Nanobody variants against Zymomonas mobilis glucokinase

The target is glucokinase from Zymomonas mobilis (UniProt P21908), an enzyme that phosphorylates glucose.

Target sequence: MEIVAIDIGGTHARFSIAEVSNGRVLSLGEETTFKTAEHASLQLAWERFGEKLGRPLPRAAAIAWAGPVHGEVLKLTNNPWVLRPATLNEKLDIDTHVLINDFGAVAHAVAHMDSSYLDHICGPDEALPSDGVITILGPGTGLGVAHLLRTEGRYFVIETEGGHIDFAPLDRLEDKILARLRERFRRVSIERIISGPGLGNIYEALAAIEGVPFSLLDDIKLWQMALEGKDNLAEAALDRFCLSLGAIAGDLALAQGATSVVIGGGVGLRIASHLPESGFRQRFVSKGRFERVMSKIPVKLITYPQPGLLGAAAAYANKYSEVE

Starting nanobody: EVQLVESGGRLVRTGGSLRLSCAASGHHMAGHAMGWFRQAPGKEREVVAAIYWGGANTWHADFVKGRFTISRDNAKNTVYLQMNSLKPEDTAVYYCAAGTWYETLPSEYDYWGQGTQVTVSS

Folding the sequences together gives this model.
């Protein structure tokens, strides 16, 4: 059957026609991207998508939403759209829908993703286990955390706010970084470190601790300097970013009994070539007497271009497919 | 696995100059403080110089001030020690070390190189 897959972020929304059957996504059509500020509502963007295709839209929708999906009224900080799940079917003239968090959509996509889109980072160079827990985390504008349980030919996605747990320092420098960030944030979640803006937070802290002048840099420029190796301090910040990412990925894997870990998000893609050369692996496995257990956990990176649309479609297939 | 490898140690005459290099492999050390230590026969290992992660903040022991300069290039994952106006007293095995913080005690550093011999002849 055909459905409309939608990935709604703060500033952009992406639409595609998906074909789903027997709990699977068979195909995704060409995506159409709208700026959310240019359309007063989801309904108007929906109608514009139908006009572009020149046909009636399918009476089913799968929506990935870049925020919490529980509640009567859904809003995003940088998006003028207001969604009311209870009236969504009526407003879009549809029979069925699924509505999931954007990082929950990433987890659904991993469950359906061909292994060619999962690049090896560290640990055993093996396919993801068919059974067990997959811990999924993705730095971007914030830090997404989800878990995927695969068991008995089925899978279940656990959406979390795991990016908001506390930053735990692992050495004297990180003690000082934490102290500096508390002056700004009072409580320092790990998202303050492991996110796009997090590199800037580390950079500022490192400059202050070293006693050097600091100018507020735009995040895009800072990431470029760090990745291109054009500034010692920016590279130091990137190194600390990778150390902390390894540490928290390992902690989450332990807490959830994971058999594998998957890294996603736009920042994950940008640092893919740096992770093997960083302290990521050392921090991931350094869990005391559990080091040998941790060393057997494969860590992969998502290279699929638009996992949100795939994941939305997969979530619909999973909910409305009666797999025997 | 981190490995620190020193190079550049050799025999030089009093008043000469020498540059030591410490290359890190297997792990980027840009987020670490780095130090140079030395050990003469029958003596304790002592800190010579140290440098913070950004490279702008450095420390030098009094016995080398004005003569030795520590520096780093994080893109090359390398730390240097420029040694000028060398004296016979500078004869020692020189070690590179990495830690999470600048320290004067060897026990505070997590990673060590194998050392490079510097010999200053009269």
């Amino acid at each position: 059957m055909e459905i409309v897959a939608i990935d709604i972020g703060g500033t952009h929304a992406r639409f595609s026609i998906a074909e789903v059957s027997n709990g699977r996504v068979l195909s995704l059509g060409e995506e159409t991207t709208f700026k959310t500020a240019e359309h007063a509502s989801l309904q108007l963007a929906w109608e514009r998508f139908g006009e572009k295709l020149g046909r009636p839209l399918p009476r089913a929708a799968a929506i990935a939403w870049a925020g919490p999906v529980h509640g009567e009224v859904l809003k995003l900080t940088n998006n003028p759209w207001v969604l009311r799940p209870a009236t969504l079917n009526e407003k879009l003239d549809i029979d069925t829908h699924v509505l999931i968090n954007d990082f929950g959509a990433v987890a659904h996509a991993v469950a359906h993703m061909d292994s060619s889109y999962l690049d090896h980072i560290c640990g055993p160079d093996e396919a993801l286990p068919s059974d067990g827990v997959i811990t999924i985390l993705g730095p971007g504008t914030g830090l997404g955390v989800a878990h995927l349980l695969r068991t008995e030919g089925r899978y279940f996605v656990i959406e979390t706010e795991g990016g908001h747990i506390d930053f735990a320092p692992l050495d004297r420098l990180e003690d000082k970084i934490l102290a500096r960030l508390r002056e700004r944030f009072r409580r320092v979640s790990i998202e303050r470190i492991i996110s796009g803006p997090g590199l800037g937070n580390i950079y500022e802290a490192l400059a202050a601790i070293e006693g050097v002048p600091f100018s507020l840099l735009d995040d895009i420029k800072l990431w470029q300097m760090a990745l291109e190796g054009k500034d010692n301090l920016a590279e130091a910040a990137l190194d600390r970013f990778c150390l902390s990412l390894g540490a928290i990925a390992g902690d989450l894997a332990l807490a959830q009994g994971a058999t594998s870990v998957v890294i996603g998000g736009g920042v994950g893609l940008r640092i893919a070539s740096h992770l093997p050369e960083s302290g990521f692996r050392q921090r991931f496995v350094s869990k005391g007497r559990f080091e040998r257990v941790m060393s057997k956990i494969p860590v992969k990176l998502i290279t699929y271009p638009q996992p949100g649309l795939l994941g939305a479609a997969a979530a619909y297939a999973n909910k409305y497919s009666e797999v025997e | 696995e981190v490995q620190l490898v020193e190079s550049g140690g050799r025999l030089v005459r009093t008043g000469g100059s020498l540059r030591l290099s410490c290359a890190a492999s297997g792990h980027h050390m840009a987020g670490h403080a780095m130090g140079w230590f030395r050990q003469a026969p029958g003596k304790e290992r002592e800190v010579v110089a140290a440098i913070y992660w950004g490279g702008a903040n450095t420390w030098h022991a009094d016995f080398v001030k004005g003569r030795f300069t520590i520096s780093r290039d994080n893109a090359k994952n390398t730390v240097y020690l420029q040694m000028n106006s060398l004296k016979p007293e500078d004869t020692a095995v020189y070690y590179c070390a990495a830690g999470t913080w600048y320290e004067t005690l060897p026990s505070e550093y997590d990673y060590w190189g194998q050392g490079t011999q510097v010999t200053v002849s009269s």

The site is mostly helical. Target residues Leu173, Leu206, Ile209 and Ala236 form a hydrophobic patch, and the surrounding surface carries many acidic groups, including Asp171, Glu210, Glu235, Asp239 and Glu277. Numbering runs sequentially along each chain and follows no antibody scheme.

In the starting binder, CDR2 sets Trp53 on the hydrophobic patch and wraps its backbone around target Glu210. CDR1 runs from target Glu235 and Asp239 across to Glu277, Ser278 and Gly279, while Trp101 of CDR3 rests against target Arg172, Leu173, Lys176 and Ile209. All structures and changes in binding described here are computed predictions, not measurements.

The first round puts arginine in place of the binder's His32, in CDR1, and the variant is predicted to bind about as well as the start. The histidine only grazes target Asp239 and Leu243. Arginine could in principle pair with the aspartate, but it finds no stable partner, and the binder settles in a different pose. The starting design is kept.

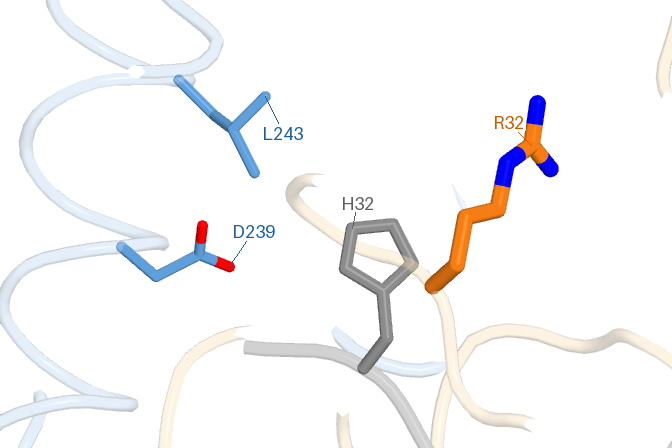
Arginine in place of His32 near target Asp239 and Leu243, with the old side chain in gray, the new one in orange and target residues in blue. Throughout, dashed lines are the polar contacts of just the one model drawn; a bond that most other predictions lack is treated as absent in the text.

Next comes isoleucine in place of Trp53, in CDR2. Its predicted effect is to weaken binding greatly. Tryptophan lies against target Leu173, Leu206, Ile209, Glu210 and Ala236 and hydrogen-bonds to the Leu206 backbone, whereas the isoleucine variant cannot be placed reliably. Isoleucine is hydrophobic too, but it is probably too small to cover the patch, and its side chain cannot donate a hydrogen bond. Trp53 stays.

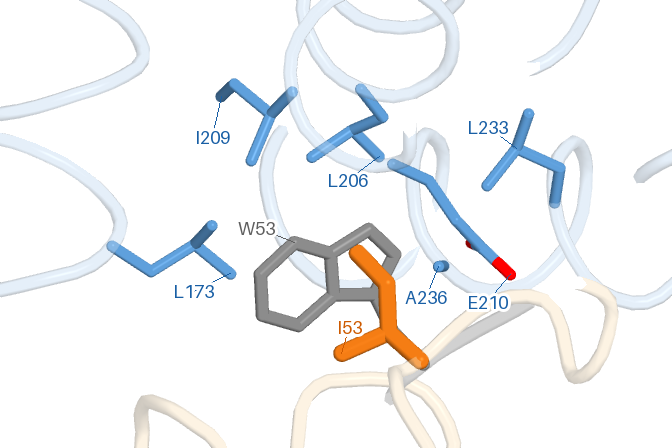
Isoleucine in place of Trp53, with target Leu173, Leu206, Ile209, Glu210, Leu233 and Ala236.

For tyrosine in place of the binder's His32, the prediction is that binding is sharply up. Where histidine only brushed the surface, tyrosine packs against target Leu243, and framework Ala75 gains a contact with target Gly229. The larger aromatic ring seems to suit the leucine better than either histidine or a flexible, charged arginine. This becomes the best design so far.

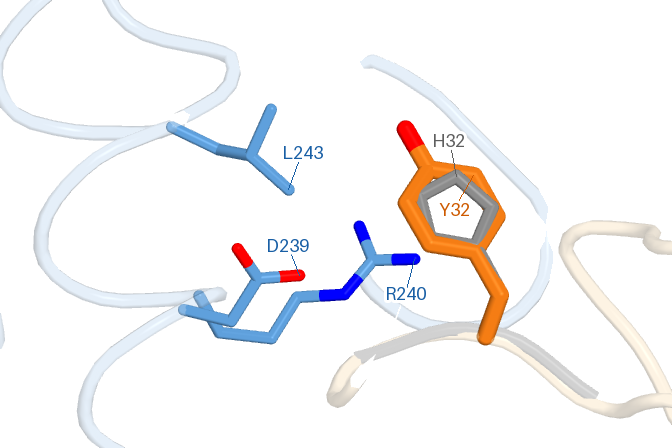
Tyrosine in place of His32, with target Asp239, Arg240 and Leu243.

Once tyrosine is put in place of Gly54, in CDR2, the binder is expected to grip far more loosely than the best design so far. The glycine backbone hydrogen-bonds to target Glu210, and the variant has no dependable docking position. A bulky ring may not fit this close to the target, or the turn may need backbone angles that glycine adopts most easily. Gly54 is retained.

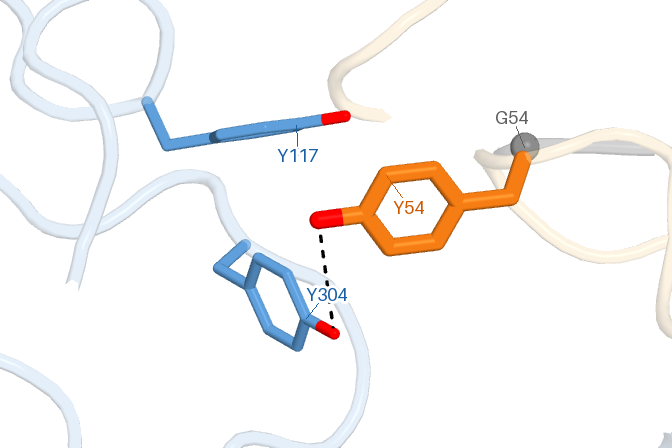
Tyrosine in place of Gly54, with the previous binder overlaid on the new pose and target Tyr117 and Tyr304 drawn.

With phenylalanine in place of Met29, in CDR1, the design is modelled as a far inferior binder. Methionine makes only a glancing contact with target Asp239, so its contacts do not explain why the pose becomes uncertain. One possibility is that it supports the loop from within, in a space that a rigid ring cannot use. Met29 remains.

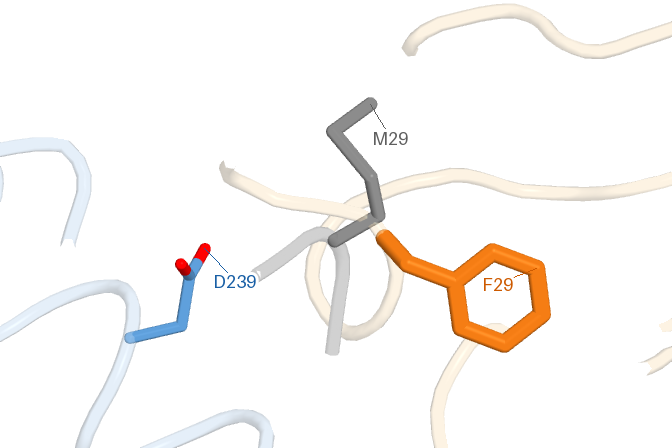
Phenylalanine in place of Met29, with target Asp239.

The following round pairs valine in place of Ala30, in CDR1, with lysine in place of Tyr52, in CDR2. Predicted affinity is greatly reduced. Ala30 sat against target Glu235 and Asp239, and Tyr52 against target Glu210, but now no convincing complex forms. Branched valine may crowd its neighbors, or lysine may fail to replace the ring's packing despite its complementary charge. The effects cannot be separated, and both replacements are dropped.

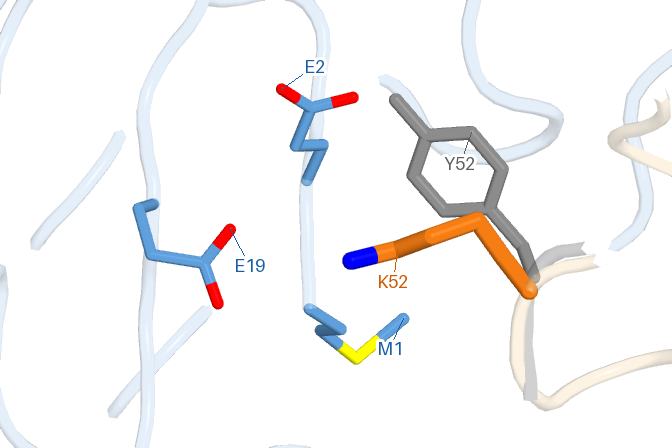
Lysine in place of Tyr52, with the previous binder overlaid on the new pose and target Met1, Glu2 and Glu19 drawn.

Arginine in place of His28, in CDR1, together with isoleucine in place of Ala56, in CDR2, is predicted to make the nanobody bind better. Arg28 keeps the histidine's packing and backbone hydrogen bond with target Glu277 and adds salt bridges to Glu235 and Glu277. Ile56 keeps the backbone bond to target Glu210 and reaches the nonpolar side chain of Val212. Either the charge pairing or the added hydrophobic contact could account for the gain. Both replacements join Tyr32 in the best design so far.

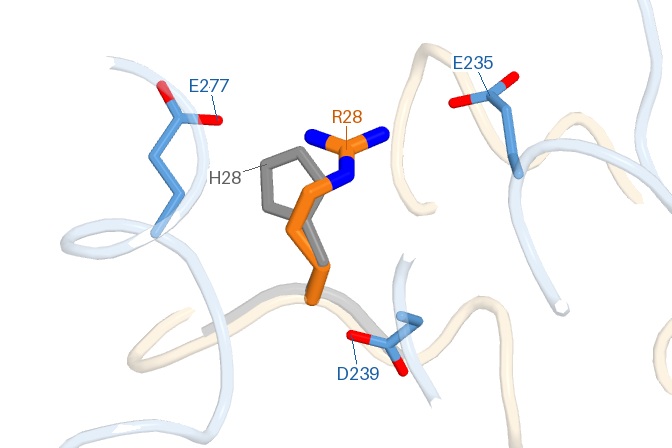
Arginine in place of His28, with target Glu235, Asp239 and Glu277.

For histidine in place of Arg28 and arginine in place of Met29, both in CDR1, computed binding is sharply down. Arg28 had bridged target Glu235 and Glu277 while Met29 skimmed Asp239, and the variant has no well-defined pose. Earlier designs docked with His28, so suspicion falls on losing Met29, as the phenylalanine result also suggests, though this round does not isolate it. Neither replacement is kept.

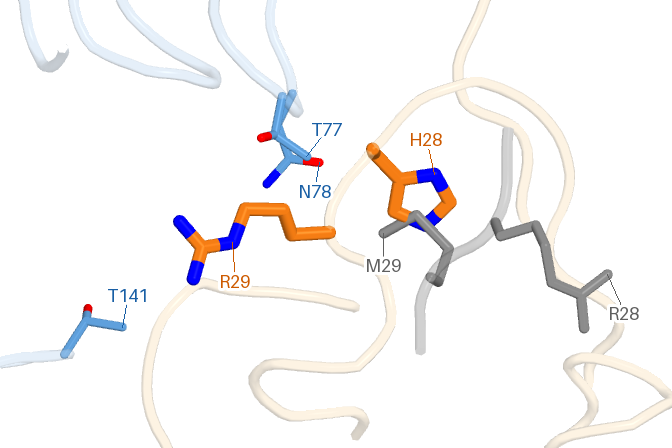
Histidine in place of Arg28 and arginine in place of Met29, with the previous binder overlaid on the new pose and target Thr77, Asn78 and Thr141 drawn.

Once glutamate is in place of His27 and tyrosine in place of Ile56, the binder is expected to grip about as tightly as the best design so far. In CDR1, Glu27 still lies against target Ser278 and Gly279 but gives up the hydrogen bond to Gln282. In CDR2, Tyr56 keeps the contacts with target Glu210 and Val212, adds packing on Phe214 and hydrogen-bonds to Asp231. Elsewhere, binder Tyr32 leaves target Leu243, binder Tyr111 loses its bond to target Gln282, and binder Asp73 comes near the like-charged target Glu235. Gains and losses may cancel, and the pair is not carried forward.

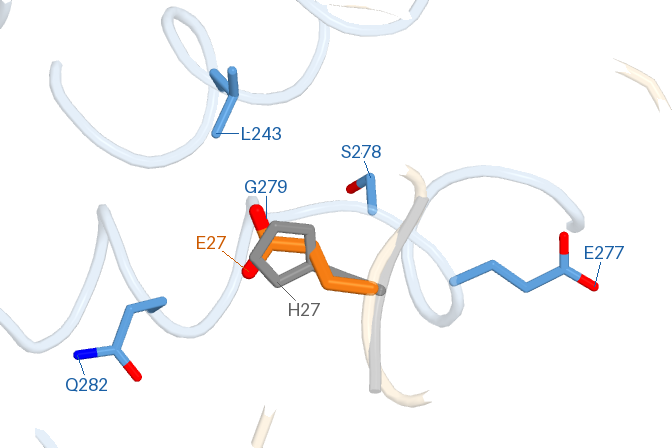
Glutamate in place of His27, with target Leu243, Glu277, Ser278, Gly279 and Gln282.

With lysine in place of His27 and tyrosine in place of Gly31, both in CDR1, the design is predicted to be a much poorer binder. His27 had contacted target Ser278, Gly279 and Gln282, and the Gly31 backbone had hydrogen-bonded to target Asp239 and Arg240. The variant's placement is unreliable. Such a close backbone approach probably leaves little room for a ring, although the lysine may share the blame. Both are set aside.

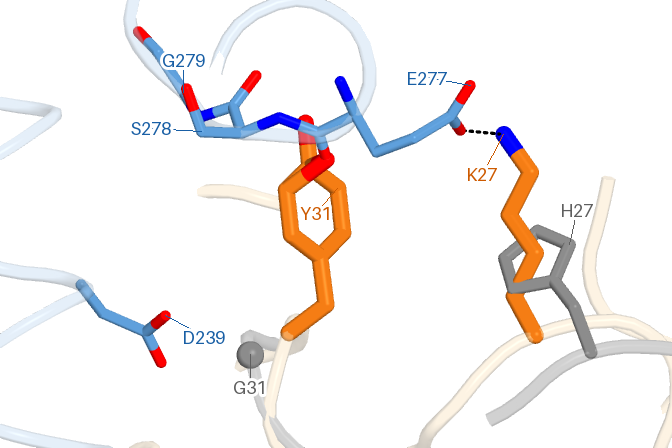
Tyrosine in place of Gly31 and lysine in place of His27, with the previous binder overlaid on the new pose and target Asp239, Glu277, Ser278 and Gly279 drawn.

Another round combines arginine in place of His27, in CDR1, with serine in place of Thr100, in CDR3. Predicted affinity is improved. Arg27 meets target Ser278, Gly279 and Gln282 just as histidine did. Ser100 still touches target Asp171 but trades a backbone bond with Leu173 for a hydrogen bond to the Arg172 backbone, and binder Arg28 gains contact with target His274. Extra positive charge may suit this acidic surface, or the smaller serine may let CDR3 settle more comfortably, but neither is tested alone. Both enter the best design so far.

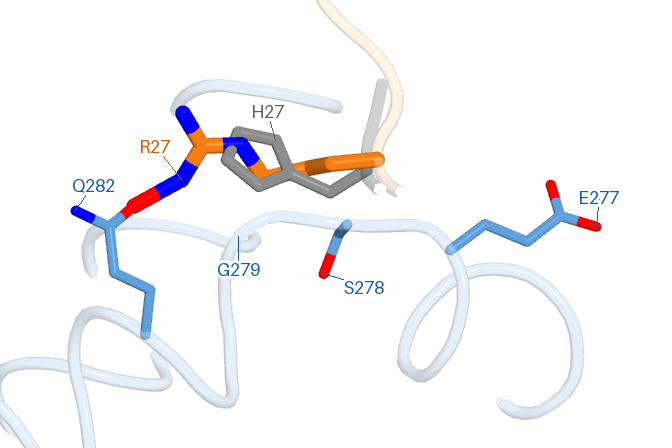
Arginine in place of His27, with target Glu277, Ser278, Gly279 and Gln282.

Lysine in place of the binder's Arg28 makes little difference to predicted binding. It keeps the salt bridge to target Glu235, along with the packing and backbone bond at Glu277, but loses the Glu277 salt bridge and the His274 contact. A long, positive side chain that reaches Glu235 therefore appears sufficient. Arg28 stays.

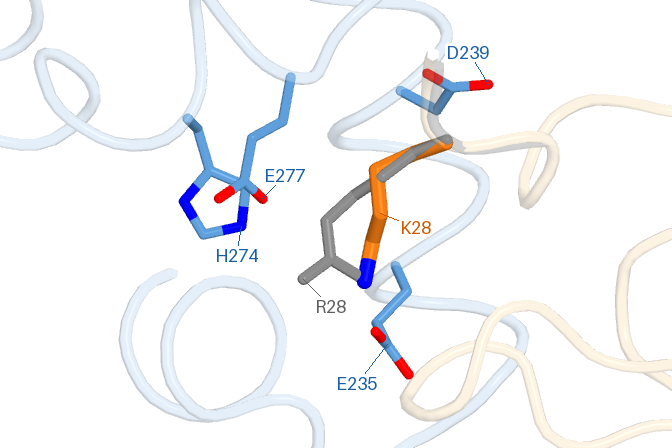
Lysine in place of Arg28, with target Glu235, Asp239, His274 and Glu277.

Tyrosine in place of Gly54, in CDR2, is then combined with aspartate in place of Ser100, in CDR3. The modelled effect is to weaken binding severely. Gly54 had bonded to target Glu210, and Ser100 had met target Asp171 and Arg172, but no trustworthy pose remains. Tyr54 was already damaging on its own and could explain the result. Asp100 might also be repelled by target Asp171, which this pairing cannot establish. Neither is adopted.

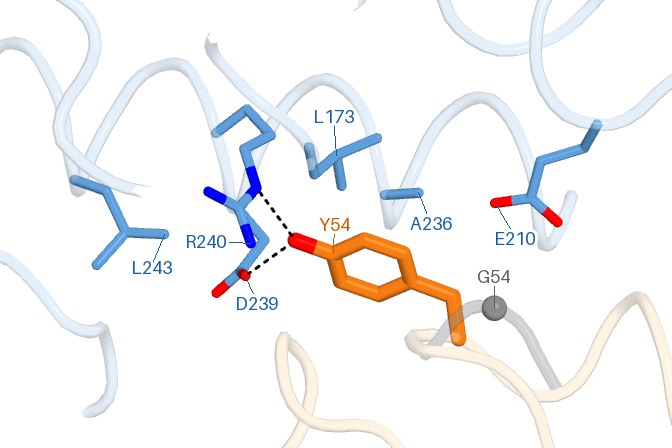
Tyrosine in place of Gly54, with the previous binder overlaid on the new pose and target Leu173, Glu210, Ala236, Asp239, Arg240 and Leu243 drawn.

For aspartate in place of Gly31, in CDR1, and lysine in place of Tyr52, in CDR2, predicted binding is far down. Gly31 had bonded to target Asp239 and Arg240, and Tyr52 had rested on target Glu210, while the variant cannot be docked with any certainty. Aspartate would bring bulk and negative charge close to Asp239, but Lys52 also appeared in an earlier poorly ranked pair, so either could be responsible. The best design so far is unchanged.

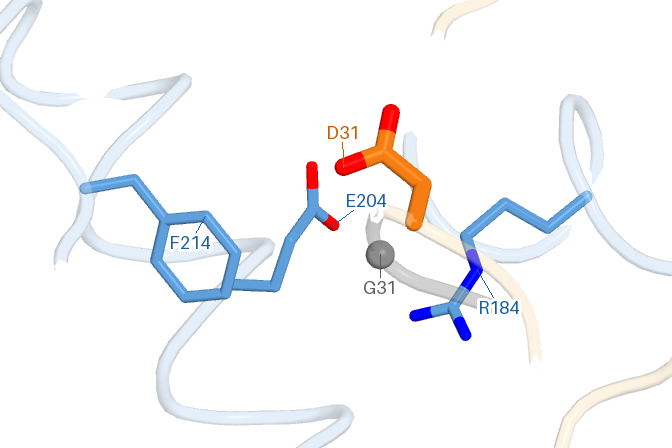
Aspartate in place of Gly31, with the previous binder overlaid on the new pose and target Arg184, Glu204 and Phe214 drawn.

The best design overall carries Arg27, Arg28, Tyr32, Ile56 and Ser100. It is predicted to bind far better than the start, and its interface is modelled with confidence.

Final nanobody: EVQLVESGGRLVRTGGSLRLSCAASGRRMAGYAMGWFRQAPGKEREVVAAIYWGGINTWHADFVKGRFTISRDNAKNTVYLQMNSLKPEDTAVYYCAAGSWYETLPSEYDYWGQGTQVTVSS

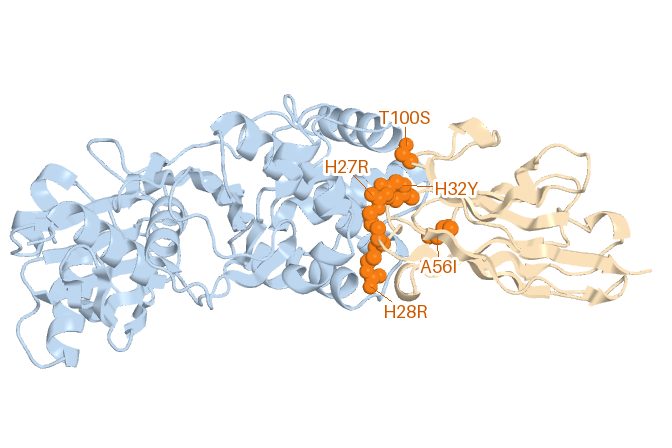
The whole final complex, with the target in pale blue, the binder in pale orange and the side chains that differ from the start as orange spheres.

Against this target, the predictions favor a binder with aromatic side chains on the hydrophobic spots: tryptophan at 53 on the patch around target Leu206, and tyrosine at 32 against target Leu243. Single replacements support both. They also favor arginine or lysine at binder position 28, facing target Glu235, a larger side chain such as isoleucine at 56, reaching target Val212, and arginine at 27 with serine at 100, although these gains come only in pairs. The rest of the interface includes binder Asn57 at target Glu210, Trp101 and Glu103 at target Arg172, and framework Arg72, Asn74 and Ala75 around target Asn232 and Glu235, none of which is varied here.

The predictions argue against shrinking the binder's Trp53 to isoleucine, putting a bulky residue at Gly54, or replacing Met29, even though it hardly meets the target. With less certainty, because the evidence comes from paired replacements, they also favor keeping Ala30 and Gly31 small and Tyr52 aromatic. Positive charge does not appear to help everywhere on this acidic site, and is best placed where it preserves the existing packing and backbone hydrogen bonds.